Client: The target is the 50S ribosomal protein L7ae from Clostridia: MNHNKALNLLGFAQRAGKIISGEACTAFIKQKKVFLIILAQDASDNTKNQIIPLCRQYKIPFLELGSKIDLGISIGKSPRAVIGVLEKNFADAIWKTFY

The starting nanobody, numbered sequentially along its chain, is: QVQLQESGGGLVAAGGSLRLSCAASGNTDDIQGVGWYRQAPGKERELVASIMVGGLIHYADSVKGRFTISRDNAKNTVYLAMASLKPEDTAVYYCAAPPWGRGITQGSPLERMNYWGQGTQVTVSS

Folding the sequences together gives this model.
């Protein structure tokens, strides 16, 4: 149940222009333009080892959600290992679905 | 390693207030936030409130409007200000944190918390 709510919110955020995904996320984390990172549960160790230390360094929270395929579908794109949420209100709403 | 220590529990009359503290020590850069959980006798442990790095805050519906979570970064301490307390709030209150090596996955967030305090009792009398 919780997956559907969070994935729908990602779709809303994408339609509002408040989503970044893929390799561009690292630059946005470093610039503190991201309020929440979503990692696919099946993201590779290489991806996790790249992204998680940056989130720690720049104080960006992250959540694991769905598969790469699920994340891609939610934002109308091919599979994505990493999604960045660019607006605090969307990040807060997505965060709340995990509690 | 991170150590979490709760304080501030006690006995209070209904309608009263308490402030709980969760002091973090050790490698506090290893956590991405702190949540307050509670467990009443015979019930499952449940989330009360959480605060994450970056300022994301969540409250359970049962405490919304009555409890306020906050952070003092200089003291590595997270507070839970509890007002308008009810007998139903009686429980052992725990603070907990996920480590940075894991995100919070959907399902039970309790299974993802690697750091737990020992708990502090809150008792609200009629």

Consultant: Every structure and binding outcome here is computed, and none is measured.

Client: What does the replacement Q106G, in the binder's CDR3, do?

Consultant: Predicted binding is weaker. Gln106 hydrogen-bonds to the target's Asn2 and His3 and rests against Leu65 and Phe98. Glycine has no side chain to do this, and the variant has no reliable pose. We keep the starting design.

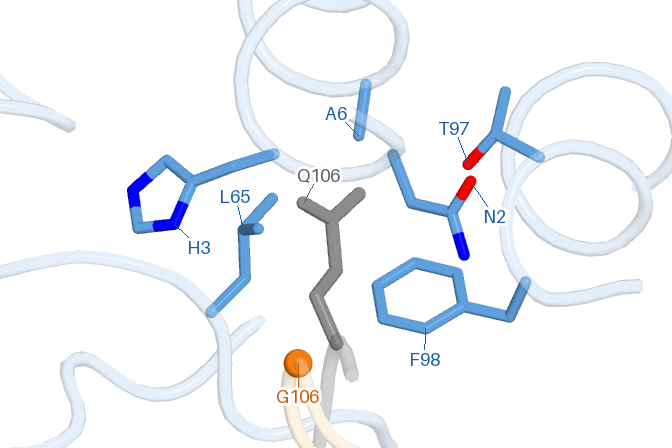
Q106G near target Asn2, His3, Leu65 and Phe98, with the old side chain gray, the new residue orange and the target blue. Dashes in these pictures mark polar contacts in a single prediction; the text follows the consensus of the predictions, so the two can differ.

Client: What about I104E with Q106Y?

Consultant: Predicted affinity is lower, with no dependable pose, so neither is kept. The binder's Ile104 sits against target Leu63, Trp95 and Phe98 and pairs its backbone with Glu64. A charge plausibly suits that oily patch poorly, but Gln106 is lost too, so the blame cannot be assigned.

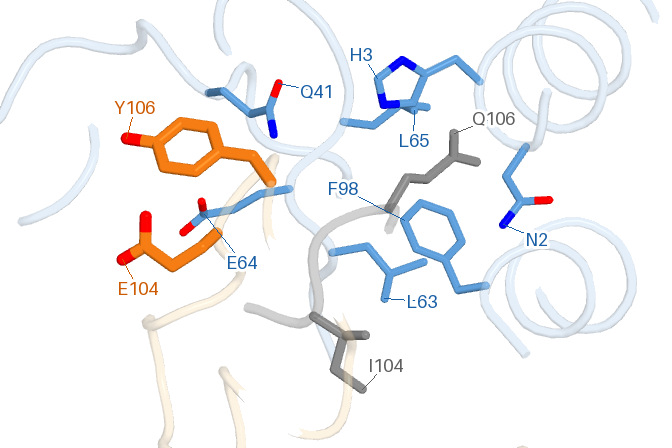
I104E and Q106Y, laid onto the earlier design's pose, near target His3, Leu63, Glu64 and Phe98.

Client: And S50Y, in CDR2, with Q106S?

Consultant: Predicted binding is about the same. The binder's Ser50 only grazes target Trp95 and Tyr99, whereas Tyr50 lies against Tyr99 and hydrogen-bonds to Asp92. Ser106 holds no lasting contact, and the salt bridge from binder Asp29 to target Lys59 disappears. Gains and losses may cancel, and we carry neither forward.

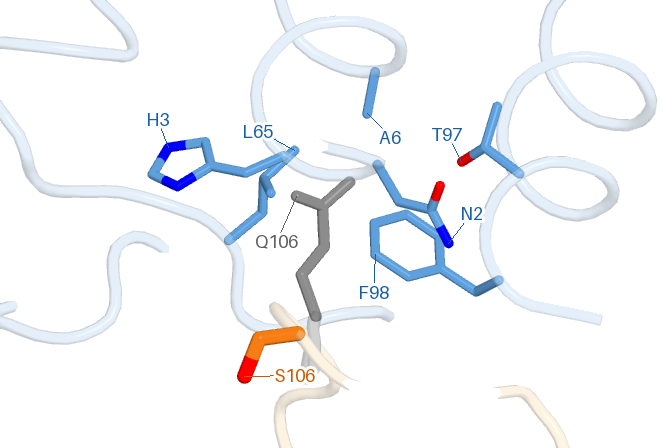
Q106S beside target Asn2, His3, Leu65 and Phe98.

Client: How does S50L fare with G55D?

Consultant: Predicted affinity is essentially unchanged. Leu50 makes fuller contact with the target's Trp95 and Tyr99, and Asp55 keeps glycine's backbone hydrogen bond to target Lys88. Meanwhile, binder Gln106 loses some of its contacts. The starting design remains our working design.

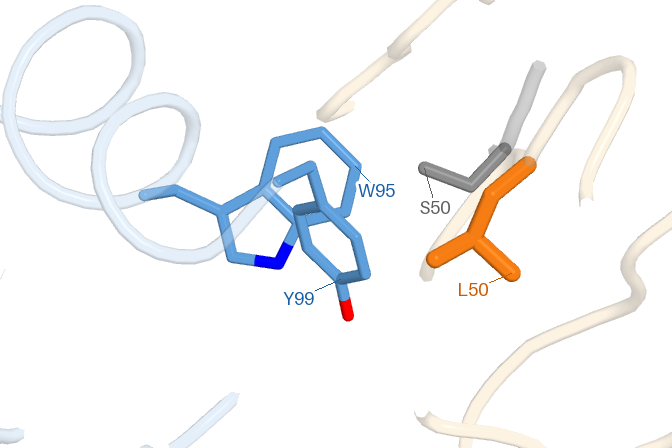
S50L beside target Trp95 and Tyr99.

Client: What happens with W100Y, in CDR3?

Consultant: Predicted binding is stronger. Trp100 lies against the target's Cys55, Arg56, Ile60 and Phe62. Tyrosine preserves most of that contact and adds hydrogen bonds to the backbone of Cys55 and Ile60. The site seems to suit an aromatic ring whose hydroxyl can reach the main chain. Tyr100 enters the working design.

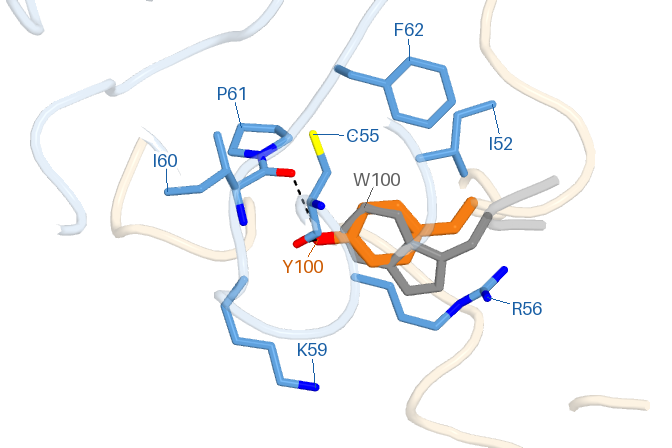
W100Y among target Cys55, Arg56, Ile60 and Phe62.

Client: What comes of I57T and H58A in CDR2, plus P109L in CDR3?

Consultant: Together they give higher predicted affinity. Ile57 only brushes target Asp92, while Thr57 hydrogen-bonds to it through the binder's backbone. Ala58 retains histidine's contacts with target Lys96 and Tyr99, adding Trp95 and a backbone hydrogen bond to Tyr99. Leu109 reaches target Trp95, where proline just skims Phe98.

The smaller residue at 58 may let CDR2 settle closer, since binder Ser50 also gains a hydrogen bond to Trp95. No replacement can take sole credit, and all three are kept.

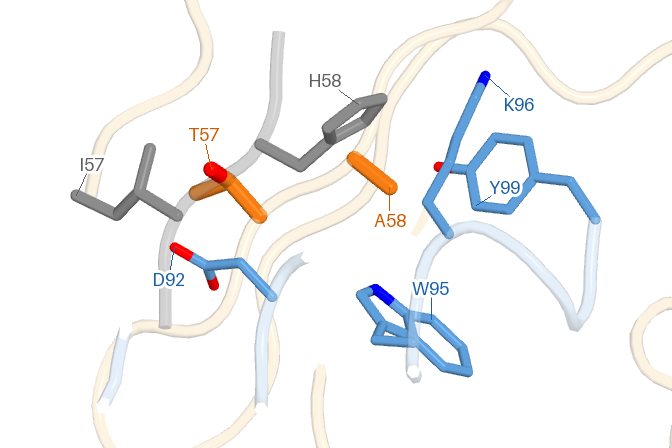
H58A and I57T near target Asp92, Trp95, Lys96 and Tyr99.

Client: And M52L with L56I, both in CDR2?

Consultant: Predicted binding is much stronger. Leu52 touches the same target residues as methionine, Pro61 and Trp95. Ile56 stays against target Ala91, Asp92 and Trp95 but trades Leu36 and Pro61 for Phe35. These less flexible, branched side chains may fit the largely hydrophobic surface more snugly, though the contacts alone do not explain so large a gain. Both join the working design.

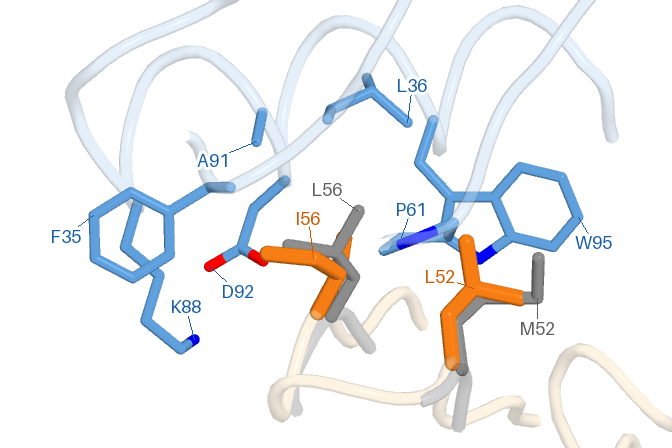
L56I and M52L among target Phe35, Pro61, Ala91 and Trp95.

Client: What about D29E in CDR1, together with V53I and Y100K?

Consultant: Predicted affinity is far lower. Glu29 does not maintain aspartate's salt bridge to target Lys59, and Lys100 finds no stable contact in place of tyrosine's, perhaps because its charge is unwelcome near target Arg56. Ile53 meets target Lys59, Ile60 and Pro61 just as valine does. The lost contacts are the likelier causes, and all three replacements are dropped.

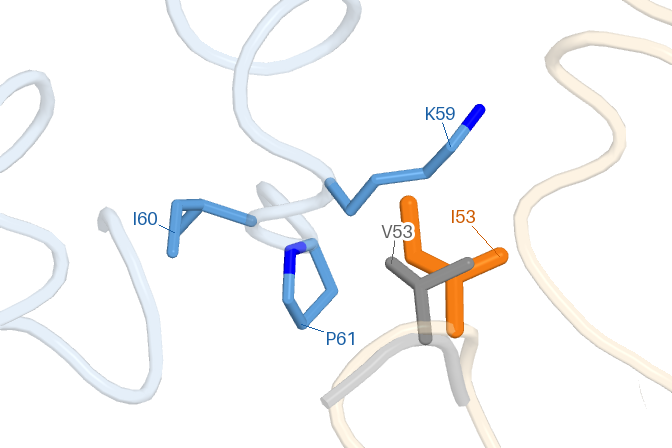
V53I beside target Lys59, Ile60 and Pro61.

Client: How does G103Y, in CDR3, turn out?

Consultant: It makes predicted binding much weaker. Gly103 scarcely meets the target's Phe62 and Glu64, while tyrosine presses against both, so added contact is no guarantee of improvement. The ring may crowd the spot where neighbouring binder Ile104 pairs with the target's strand. Glycine stays.

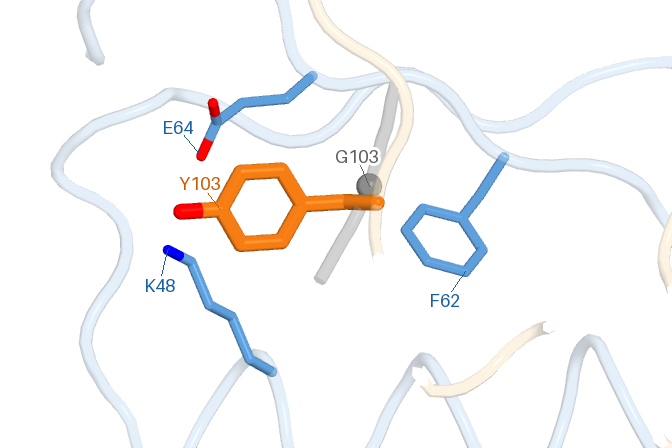
G103Y near target Lys48, Phe62 and Glu64.

Client: And Q106F?

Consultant: Predicted affinity is lower. In the working design, Gln106 hydrogen-bonds to target Asn4 and lies against Leu65 and Phe98. Phenylalanine spreads further, to Asn2, His3 and Thr97, and makes a backbone bond with Glu64, but loses the bond to Asn4. Broader contact apparently does not make up for the polar amide, so we retain glutamine.

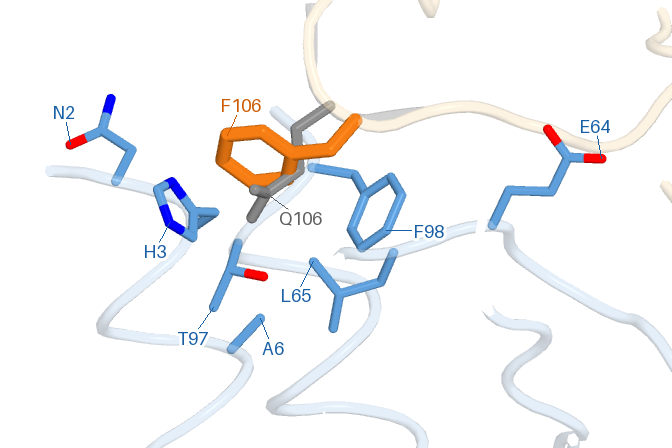
Q106F near target Asn2, His3, Glu64, Leu65, Thr97 and Phe98.

Client: What if Q106F comes with V53L and, in CDR1, Q32N?

Consultant: Predicted binding is far weaker, and no trustworthy pose emerges. The binder's Gln32 touches target Phe62 and hydrogen-bonds to its backbone, which the shorter asparagine might not reach. Leucine might also fit differently from Val53 along target Lys59 to Pro61. The drop exceeds that for Q106F alone, suggesting that one or both add a cost. None is adopted.

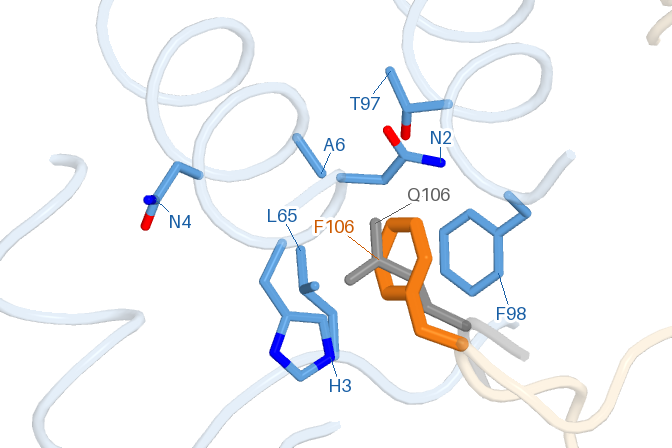
Q106F with target Asn2, His3, Asn4, Leu65 and Phe98.

Client: What do S50G, G55K and Y100F do together?

Consultant: They leave predicted affinity much lower. Gly50 keeps a backbone bond to target Tyr99 but loses serine's side-chain hydrogen bonds to Trp95 and Tyr99. Phe100 preserves the ring contacts but not the bond to target Ile60. Lys55 retains the backbone bond to target Lys88 while bringing a like charge near it. The missing hydroxyls or the added charge could be responsible, and the working design stands.

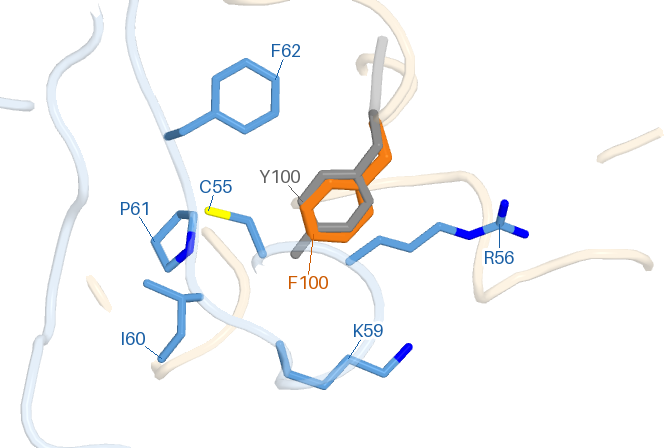
Y100F among target Cys55, Arg56, Ile60 and Phe62.

Client: And A58K with Q106M?

Consultant: Predicted binding is far weaker, and the pose is uncertain. The binder's Ala58 nestles against target Trp95, Lys96 and Tyr99, where a long, positive side chain could be crowded or repelled. Methionine also lacks the amide that Gln106 offers target Asn4. This round cannot separate those effects, and neither replacement is kept.

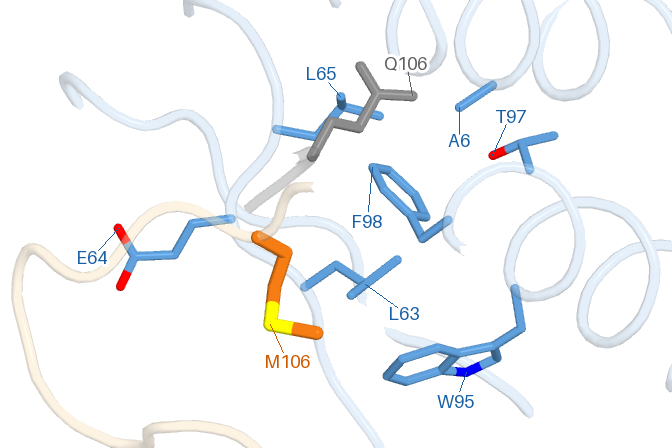
Q106M near target Leu65, Trp95, Thr97 and Phe98.

Client: What is the result of G103E?

Consultant: Predicted affinity is much lower. Where glycine makes little contact, glutamate lies against the target's Glu64, putting negative charges side by side. Repulsion probably contributes, but uncharged tyrosine also fares badly here, so bulk may be the shared problem. We keep Gly103.

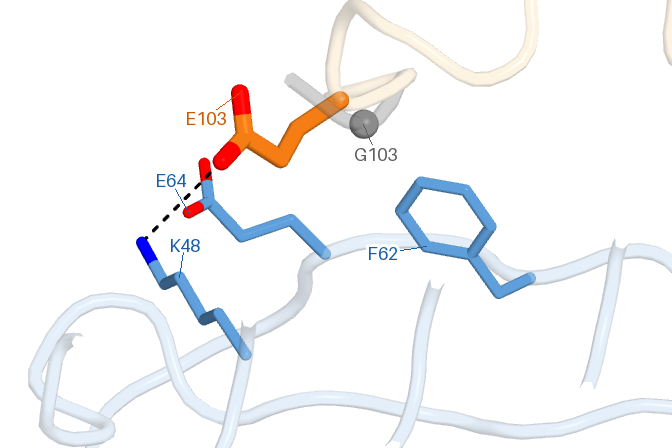
G103E near target Lys48, Phe62 and Glu64.

Client: How about T57S?

Consultant: Predicted binding stays about level. Both residues hydrogen-bond to target Asp92 through the binder's backbone, so threonine's extra methyl group seems to matter little. The working design retains Thr57.

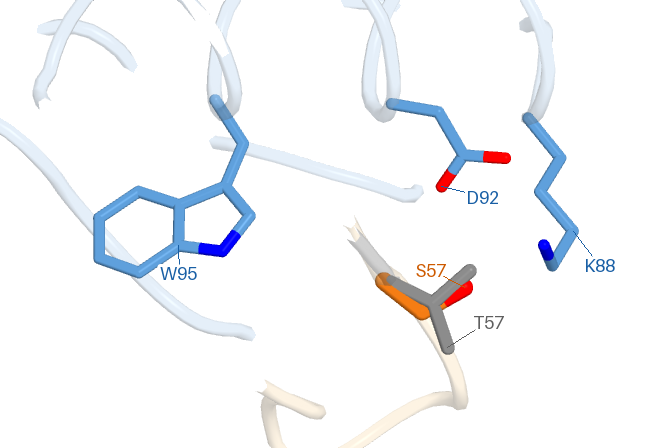
T57S near target Lys88, Asp92 and Trp95.

Client: And G103A?

Consultant: There is no real change in predicted affinity. Alanine touches the target's Phe62 and Glu64 more fully than glycine does, without evident benefit. That fits a site with room for a methyl group but little more. Glycine remains.

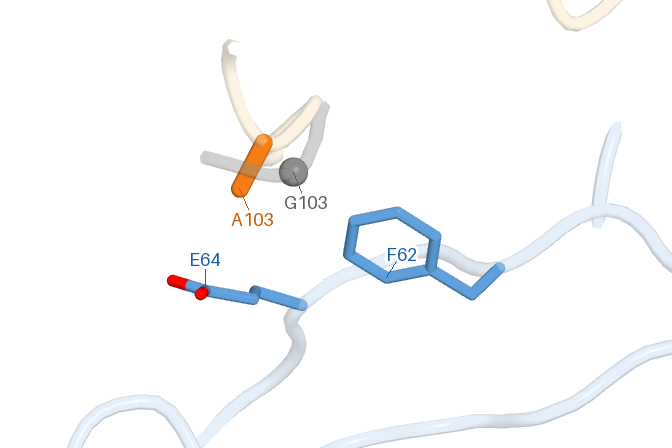
G103A beside target Phe62 and Glu64.

Client: Which design comes out best overall?

Consultant: The one carrying M52L, L56I, I57T, H58A, W100Y and P109L. Its predicted binding is far stronger than the starting design's, and its interface is modelled with confidence.

Its sequence is: QVQLQESGGGLVAAGGSLRLSCAASGNTDDIQGVGWYRQAPGKERELVASILVGGITAYADSVKGRFTISRDNAKNTVYLAMASLKPEDTAVYYCAAPPYGRGITQGSLLERMNYWGQGTQVTVSS

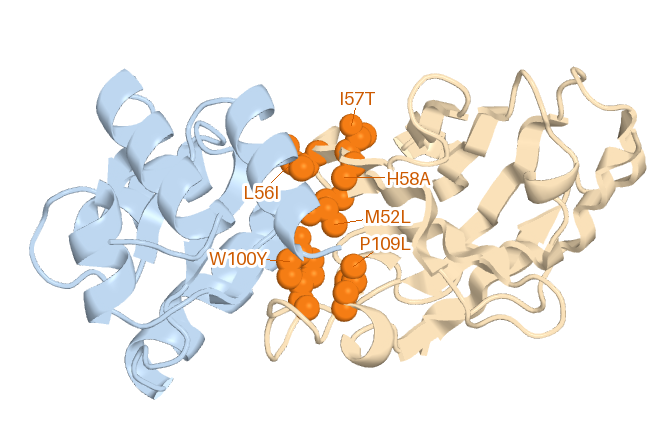
The whole final complex, with the target pale blue, the binder pale orange and side chains that differ from the start as orange spheres.

Client: So what does this target want from a binder?

Consultant: The predictions favor compact hydrophobic side chains around the target's Trp95, supplied by binder Leu52, Ile56, Ala58, Ile104 and Leu109, with Val53 beside target Pro61. They favor tyrosine at binder position 100, with its ring against target Cys55, Arg56 and Phe62 and its hydroxyl available to the backbone.

Polar contacts surround that core. Binder Asp29, Asp30 and Asp61 form salt bridges with target Lys59, Arg56 and Lys96, respectively. Binder Gln32 bonds to target Phe62, Ser50 to Trp95 and Tyr99, and Gln106 to Asn4. The binder's backbone contributes at positions 55, 57 to 59 and 104, and either threonine or serine serves at 57.

The predictions argue against anything much larger than alanine at binder position 103, and against glycine or phenylalanine at 106. Lysine at 55, 58 or 100 and glutamate at 29 or 104 also look risky, though each appears only alongside other replacements.